# A minibinder for a GAD-related domain from Bacillales

The chemical problem at this site was to cover exposed hydrophobic side chains, several tyrosines among them, while accommodating the charges scattered between them. Burying nonpolar surface generally pays, but a charged group stripped of water needs a partner in return. The target was a GAD-related domain-containing protein from Bacillales, possibly just one domain of it, and the binder was a 65-residue helical miniprotein.

Target sequence: MDKIFDGFSIEASVPEALIIKYKDRVPEEILEAWQNYGFGTLMDGYLKLVNPQEYEEILEESSERYKDSVVLFTTAMGDILIWSDGYVRLLNYRYGIVKTIMSKFKFFFQSLESEKFKSDYLMWKPYQEAVKKTGNTCL

Starting binder: MTDKQYKRFLKEAIKDYFKESGKNPSKKILKAMKIIARISKLMKPFNEKLFEKELIPIFVKNLIQ

A model of the two together, with the target as the first chain:
């Protein structure tokens, strides 16, 4: 249904054991994405839907406040998007800040269709600028 | 390949830290560098130039202040 998945590039299917482990710890929309698509990339590689189990140790070591949260995505700018206490939050390790994006997951995938949302909350415009600076033509 | 990216991140971060601060990183700062390096290893790099030119310098600047 969500158009953002039209270009989804699958990296792995999601094992049933992971679905069982996280089923009460993630939004229903994430469970649906895992079942319908798997782990992989969105937005031409900018956003990666990741296996949260791979990030549990790193999150615990890097963020005492959010160590029990579930990592849902990473971005090509090195940020991590987490599900924390009913909120989507961005952990920006470059600046050492946390930005709360929204209080419910319901509209997150739909919001990814908005250039304004991506620029305001997901570092989209800085990413485009950085790609331009480092690959000044085609790569 | 991913181990090579981890080592490159640490080498460049330490070098940039010394350049900006005049000091070698403490054990606490080195731990923070290693955590971010581990994250970059898991993310599968899309662009090594982006990683080196944008991610490392900003991260080092914030570790100093």
């Amino acid at each position: 249904m969500d158009k953002i998945f039209d270009g989804f590039s699958i990296e792995a299917s999601v094992p049933e054991a992971l679905i069982i482990k996280y089923k009460d710890r993630v939004p229903e929309e994430i469970l649906e994405a895992w079942q319908n698509y798997g782990f992989g990339t969105l937005m031409d590689g900018y956003l990666k839907l990741v296996n949260p189990q791979e990030y549990e140790e790193i999150l615990e070591e890097s963020s005492e406040r959010y160590k029990d949260s579930v990592v849902l995505f990473t971005t090509a700018m090195g940020d991590i998007l987490i599900w924390s206490d009913g909120y989507v939050r961005l952990l920006n390790y470059r600046y050492g800040i946390v930005k709360t994006i929204m209080s419910k997951f319901k509209f997150f995938f739909q919001s990814l269709e908005s250039e304004k949302f991506k620029s305001d909350y997901l570092m989209w415009k800085p990413y485009q600028e950085a790609v331009k600076k480092t690959g000044n033509t085609c790569l | 390949m991913t181990d090579k990216q981890y080592k490159r991140f640490l080498k460049e971060a330490i070098k940039d830290y010394f350049k900006e601060s005049g000091k070698n990183p403490s054990k606490k700062i080195l731990k923070a560098m290693k955590i971010i390096a581990r994250i970059s290893k898991l993310m599968k790099p899309f662009n090594e130039k982006l990683f080196e030119k944008e991610l490392i310098p900003i991260f080092v600047k914030n570790l100093i202040q």

All structures and binding outcomes here came from computational prediction, and none was measured.

At the outset, the binder's helix 2 lay across the target's Tyr55, Ile58, Ile80 and Tyr93, with binder Arg38 salt-bridged to Glu57 and Glu61. Helix 3 ran from the target helix bearing Ala130 and Thr134 to the loop bearing Arg94 and Tyr95. Replacements always refer to the binder, and each design was built on and compared with the current lead, initially the starting sequence.

## The target's Arg94–Tyr95 loop

The prediction was that R38V+K49D+N62W weakened binding greatly. Binder Arg38 had supplied salt bridges, Lys49 had rested against the target's Thr134, and Asn62 had hydrogen-bonded to the backbone of target Arg94. The variant could not be placed reliably. Valine cannot pair with glutamates, which may have mattered, but no replacement was tested alone.

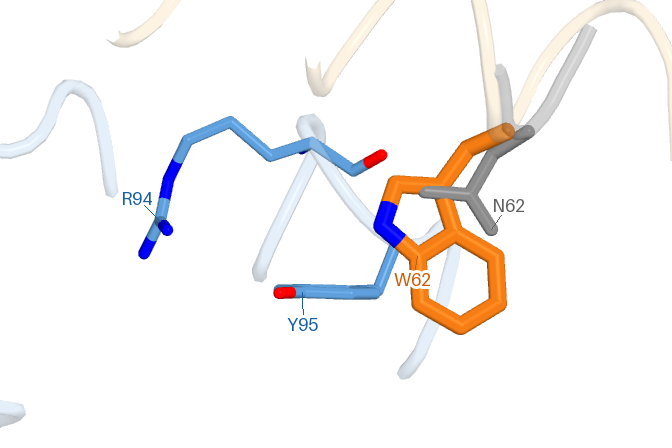
N62W near target Arg94 and Tyr95, with the variant laid onto the earlier pose, the old side chain gray, the new one orange and target residues blue. Each close-up shows one of several predicted models, with close polar atoms joined by dashes; the description keeps to bonds found in a majority of the models.

Predicted binding with I35Q+K44L+N62R worsened sharply, again without a trustworthy pose. Binder Ile35 had leaned on target Ser62, while Lys44 had only grazed Glu11 and Lys48. Arginine at 62 would have brought positive charge near the target's Arg94, a plausible liability, though the polar replacement at 35 could equally have been responsible.

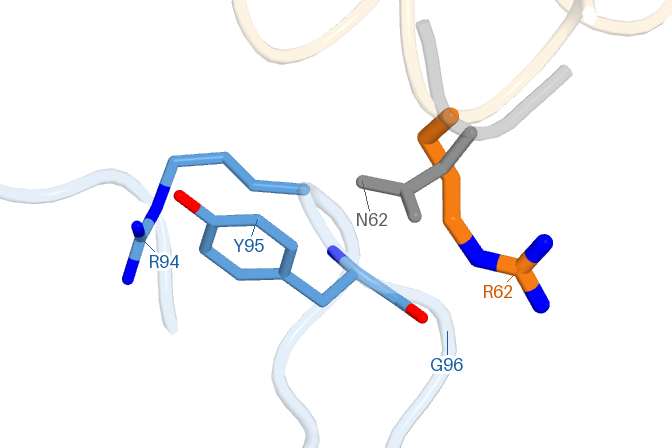
N62R beside target Arg94, Tyr95 and Gly96.

Applied to the current lead, L42K+N62H+I64L strongly favored binding in the model. Binder Leu42 had touched target Tyr55 and Ile58; Lys42 kept Tyr55 and hydrogen-bonded through its own backbone to target Lys48. Where Asn62 had bonded to Arg94 and rested on Tyr95, His62 did both with each, as suits a compact polar ring. Position 64 stayed off the interface. Elsewhere, binder Lys31 gained a hydrogen bond to the target's Glu61 backbone, and Ile35 and Ile36 reached Tyr93 and Arg94 respectively, although Arg38 lost Glu57 and Met43 left Thr74 and Gly78. The credit could not be divided, and the whole set passed into the current lead.

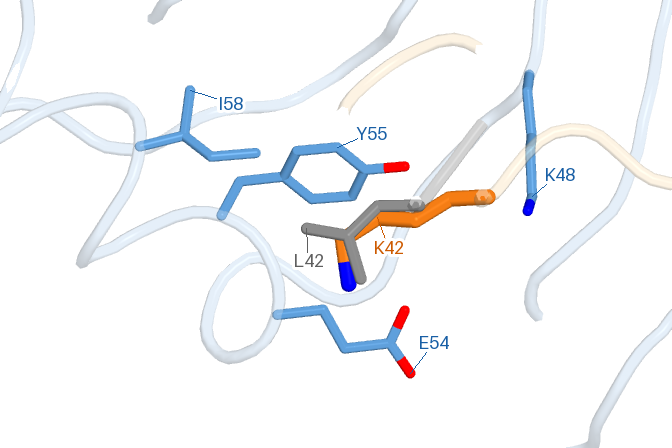
L42K among target Lys48, Glu54, Tyr55 and Ile58.

## Binder helix 2 and the loop after it

When I36D+R38L+P45M was made in this binder, computed binding went down steeply, and no dependable complex emerged. Binder Ile36 had covered target Tyr93 and Arg94, Arg38 had paired with Glu61, and Pro45 had only brushed Leu139. Putting a carboxylate against an aromatic ring while removing a salt bridge was probably a poor trade.

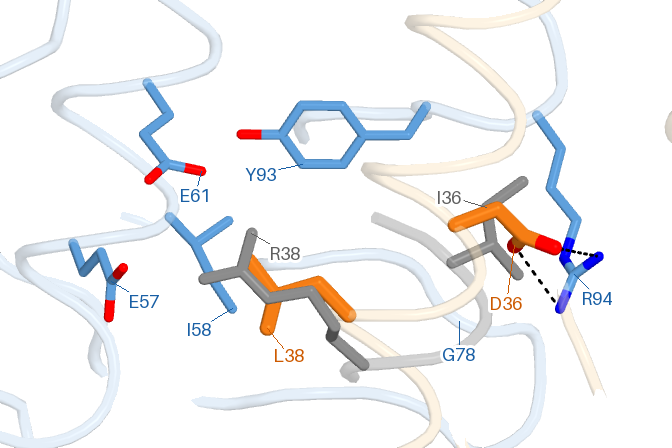
I36D and R38L with target Glu57, Ile58, Glu61, Tyr93 and Arg94.

K31E+I35R+M43Y left the binder's predicted hold much looser, and the pose moved. Binder Glu31 had no steady partner in place of the bond Lys31 had made. Position 35 went from target Ser62 and Tyr93 to Ala130 and Val131, and position 43 from Lys48 and Ala76 to Tyr95, while binder Leu50 lost Tyr127. Such distant new partners suggested that the original seating no longer suited these side chains.

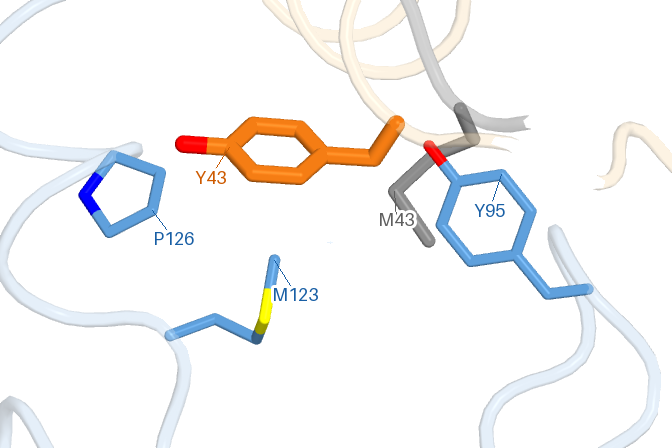
M43Y near target Tyr95, Met123 and Pro126, with the old binder laid onto the new pose.

Once K42V was introduced, the modelled interaction weakened greatly. Valine still touched target Tyr55, but the backbone hydrogen bond to Lys48 disappeared, as did binder Met43's contact with that lysine. Since the bond had come from the main chain, I suspect an indirect effect: a β-branched residue is a poor helix former and may have disturbed the end of helix 2.

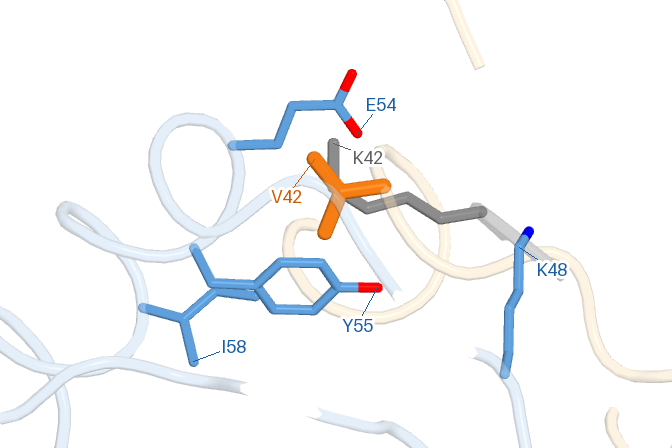
K42V beside target Lys48, Glu54, Tyr55 and Ile58.

## Binder helix 3

The model's estimate was that K31L+E54P+L63W weakened binding substantially. Binder Leu31 only skimmed target Glu61, without a hydrogen bond. Binder Glu54 had spanned Ala130, Lys133 and Thr134, whereas proline reached only Ala130 and may have strained the helix. Trp63 stayed against target Arg94, as leucine had, but binder Ile36 lost it. New contacts, including a hydrogen bond from binder Gln65 to Tyr95, did not compensate.

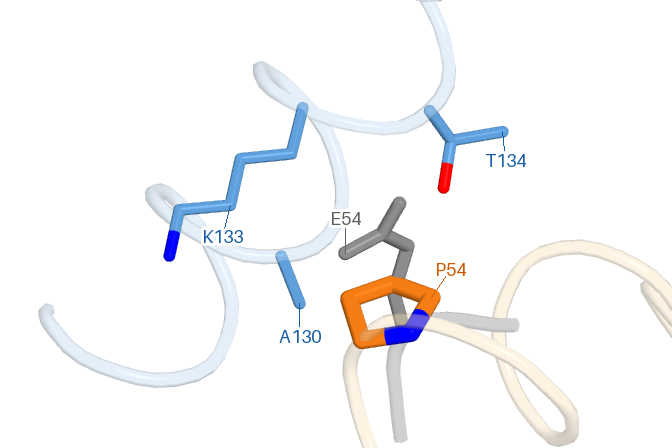
E54P facing target Ala130, Lys133 and Thr134.

Computed binding with L50F+E54M+L63I worsened markedly. Binder Leu50 had nestled among target Tyr127, Ala130, Val131, Thr134 and Leu139; phenylalanine kept only Val131 and picked up Cys138, as though the ring did not fit the same hollow. Met54 and Ile63 made only glancing contact with target Thr134 and Arg94 respectively. Binder His62 also lost its bond to Arg94, and Phe59 lost Met77.

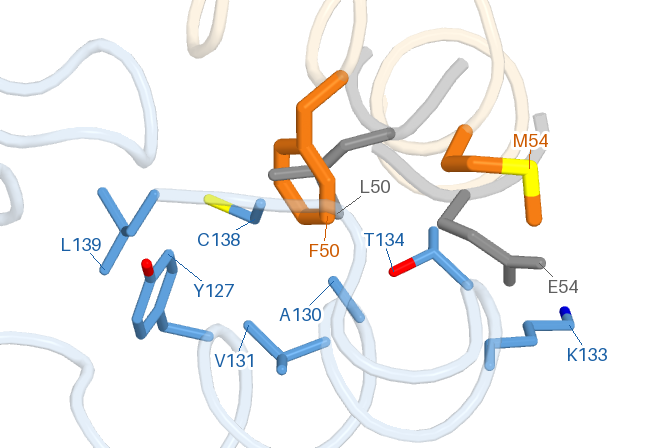
L50F and E54M with target Tyr127, Ala130, Val131, Lys133, Thr134 and Cys138.

In the current lead, E54Y+L55N+L63W was predicted to disfavor binding heavily, and it shifted the pose. Binder Tyr54 retained only target Ala130. Asn55, replacing a lightly engaged leucine, hydrogen-bonded to target Arg94, and Trp63 bonded to that residue's backbone. Meanwhile binder Met43, Leu50 and Phe59 lost Lys48, Val131 and Met77 respectively, so the polar gains apparently came at the expense of packing.

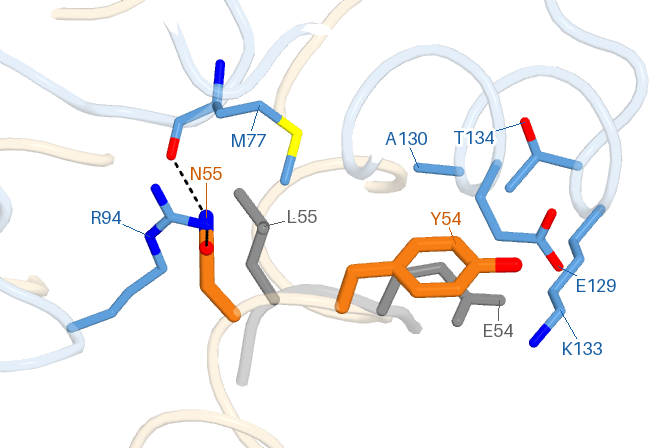
E54Y and L55N near target Met77, Arg94, Ala130 and Lys133, with the old binder laid onto the new pose.

## Binder helices 1 and 2 and the adjoining loop

With I35P alone, predicted binding went down sharply, leaving no credible pose. The isoleucine had sat against target Ser62 and Tyr93. Proline lacks both its reach and the amide hydrogen a helix needs, so it probably compromised the contact and helix 2 together.

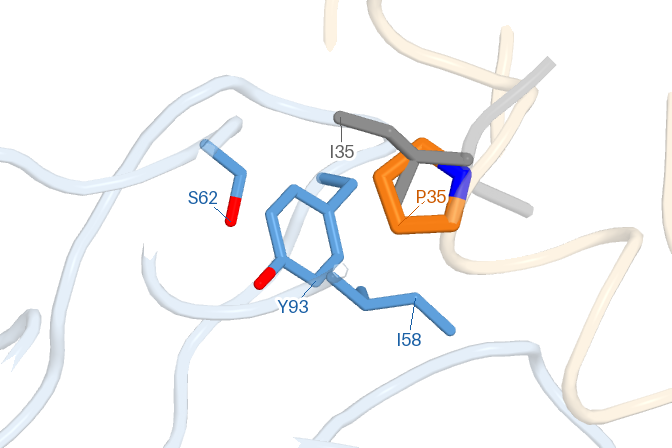
I35P near target Ile58, Ser62 and Tyr93, with the variant laid onto the earlier pose.

F18K left the modelled hold on the target tighter. Neither phenylalanine nor lysine at this helix 1 position made steady contact with the target, so the interface did not explain the gain. An effect on the binder's own fold or surface charge was conceivable. Lys18 was carried forward in the current lead.

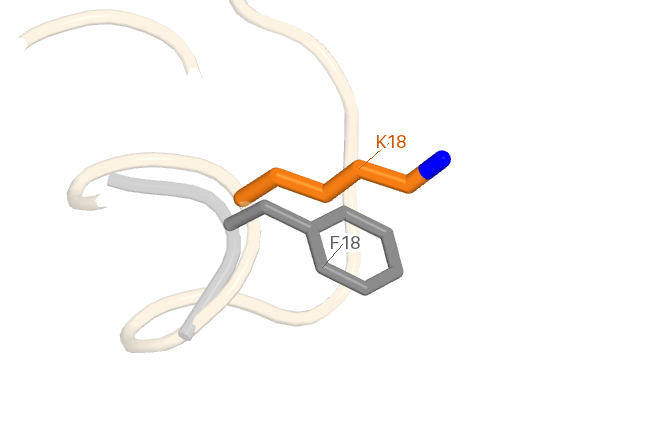
F18K, with no target residue near enough to draw.

Once A32I+M43I+K44A was introduced, the predicted interaction weakened considerably. Ile32 made fuller contact with target Tyr93 than alanine had, and Ala44 gave up only faint contacts with Glu11 and Thr41. Binder Met43, however, had stretched across Lys48, Thr75 and Ala76, and isoleucine reached only Ala76. Methionine's length and flexibility may have suited that stretch, though this design did not isolate it.

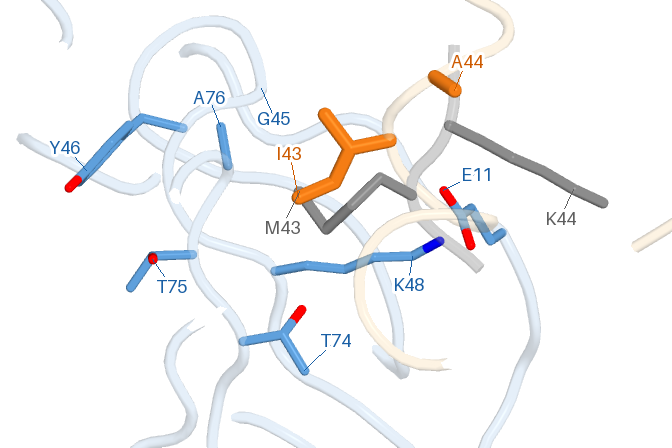
M43I and K44A with target Glu11, Lys48, Thr75 and Ala76.

## Around target Arg94 and the flanking helices

The computed result was that F59W weakened binding. Binder Phe59 had bridged target Met77 and Arg94, and tryptophan kept only Arg94. The larger ring presumably could not settle against the methionine in the same way.

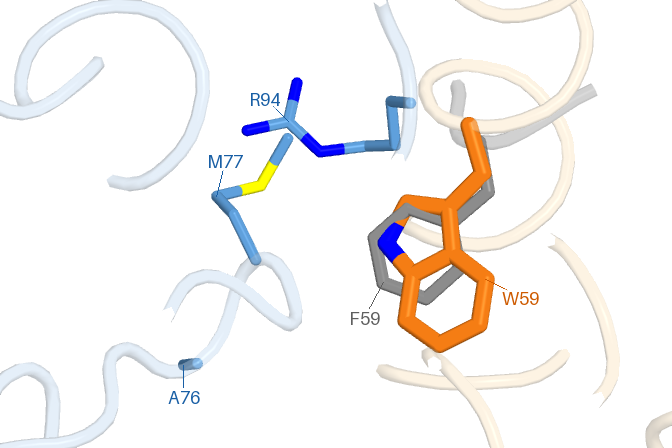
F59W beside target Ala76, Met77 and Arg94.

Modelled binding with I35V+K42L+L63A worsened drastically, and the binder found no reliable placement. Valine shortened the side chain that had met target Ser62 and Tyr93, and alanine removed most of the one that had met Arg94. Leu42 restored the starting residue next to target Tyr55, but in this company it could not show what lysine itself contributed.

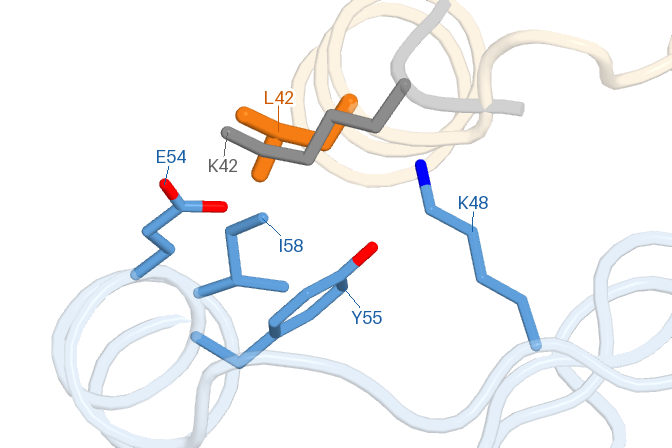
K42L among target Lys48, Glu54, Tyr55 and Ile58.

Applied by itself to the current lead, L63W strongly disfavored predicted binding. Tryptophan kept leucine's contact with target Arg94 and added a hydrogen bond to its backbone, and binder Lys42 gained one to the backbone of target Glu54. Yet binder Lys31 lost its bond to Glu61, and Met43 lost Lys48 and Thr75. My reading was that the bulky indole nudged the binder at the expense of distant contacts.

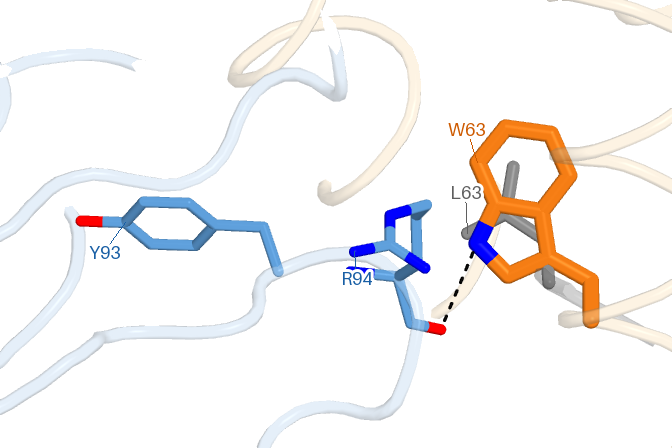
L63W next to target Tyr93 and Arg94.

When E54G was made in the binder, expected binding went down. The glutamate had lain against target Ala130 and Lys133, whereas glycine scarcely met Ala130 and Thr134, and binder Leu50 lost Thr134. Binder Lys42 gained a salt bridge to the target's own Glu54, and Lys49 a bond to the Thr134 backbone, but the lost packing and glycine's flexibility probably outweighed them.

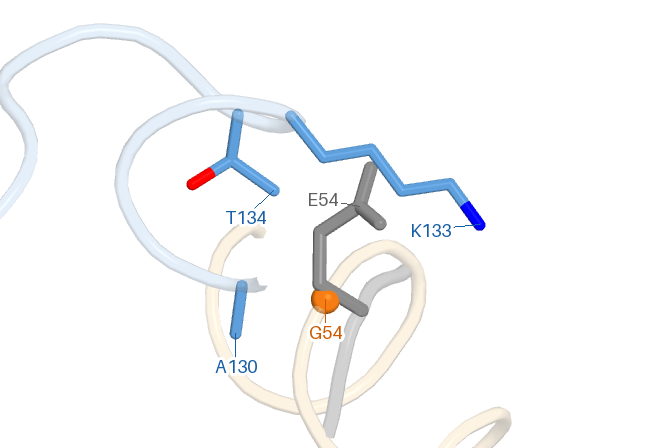
E54G facing target Ala130, Lys133 and Thr134.

K18F+E54Y+H62D left the predicted hold far looser. Binder Tyr54 covered target Ala130, Lys133 and Thr134. Asp62 exchanged histidine's hydrogen bond to target Arg94 for a salt bridge and kept the bond to Tyr95, while Phe18 remained off the interface. These reasonable-looking contacts did not account for the drop, although reversing the earlier gain at 18 probably contributed.

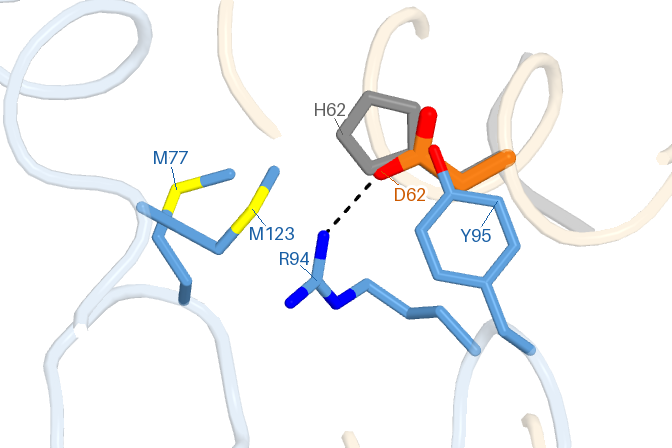
H62D with target Met77, Arg94, Tyr95 and Met123.

Once L55I was introduced, the computed interaction weakened greatly. Binder Leu55 had only brushed target Ala76, Met77, Tyr127 and Ala130. Isoleucine pressed against Met77 and Arg94, while binder Met43 lost Lys48 and Thr75. The asparagine design had likewise engaged Arg94 and loosened Met43, suggesting that closer contact here may unsettle the binder's loop.

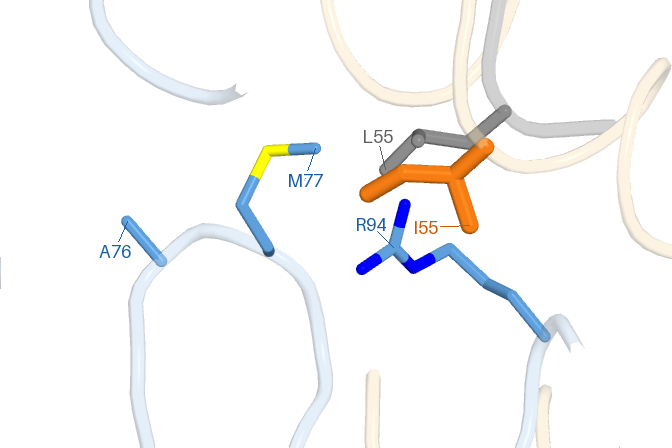
L55I near target Ala76, Met77 and Arg94, with the old binder laid onto the new pose.

## What the target wants from a binder

The best design carried F18K+L42K+N62H+I64L. It was predicted to bind far better than the start, with a confidently modelled interface.

Final binder: MTDKQYKRFLKEAIKDYKKESGKNPSKKILKAMKIIARISKKMKPFNEKLFEKELIPIFVKHLLQ

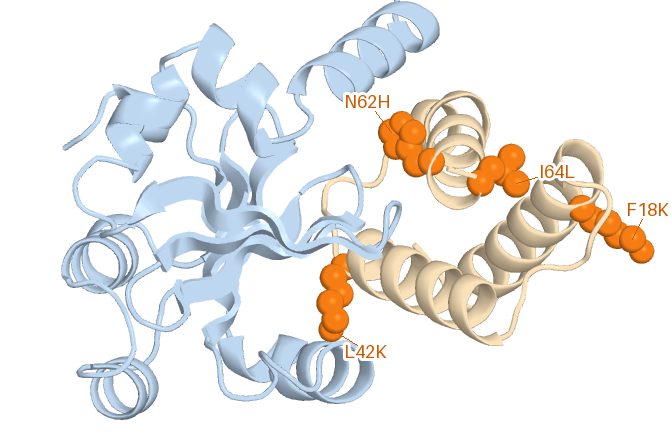
The final complex, with the target pale blue, the binder pale orange and side chains that differ from the start as orange spheres.

On helix 2, the predictions favored aliphatic binder residues at 35, 36 and 39 around target Tyr93, although Ile39, which also met Thr74, Gly78 and Ile80, was never varied. They favored Lys31 and Arg38 facing target Glu61, lysine over valine at 42 beside Tyr55, and a flexible Met43 reaching Lys48, Thr75 and Ala76.

On helix 3, they favored binder Leu50 in the hollow by target Tyr127 and Val131, Glu54 against Ala130 and Lys133, and a lightly engaged Leu55. Around target Arg94 they favored Phe59, Leu63 and a polar His62 that also bonded to Tyr95. Away from the interface, lysine was preferred to phenylalanine at 18. The preferences at 31, 36, 38, 43, 50 and 62 rested on combined replacements and were less certain.

The predictions argued against proline or glycine at helical contact positions, β-branched residues at 42 and 55, and tryptophan at 59 or 63. An added hydrogen bond or salt bridge was no guarantee of better predicted binding, particularly when the binder lost packing elsewhere.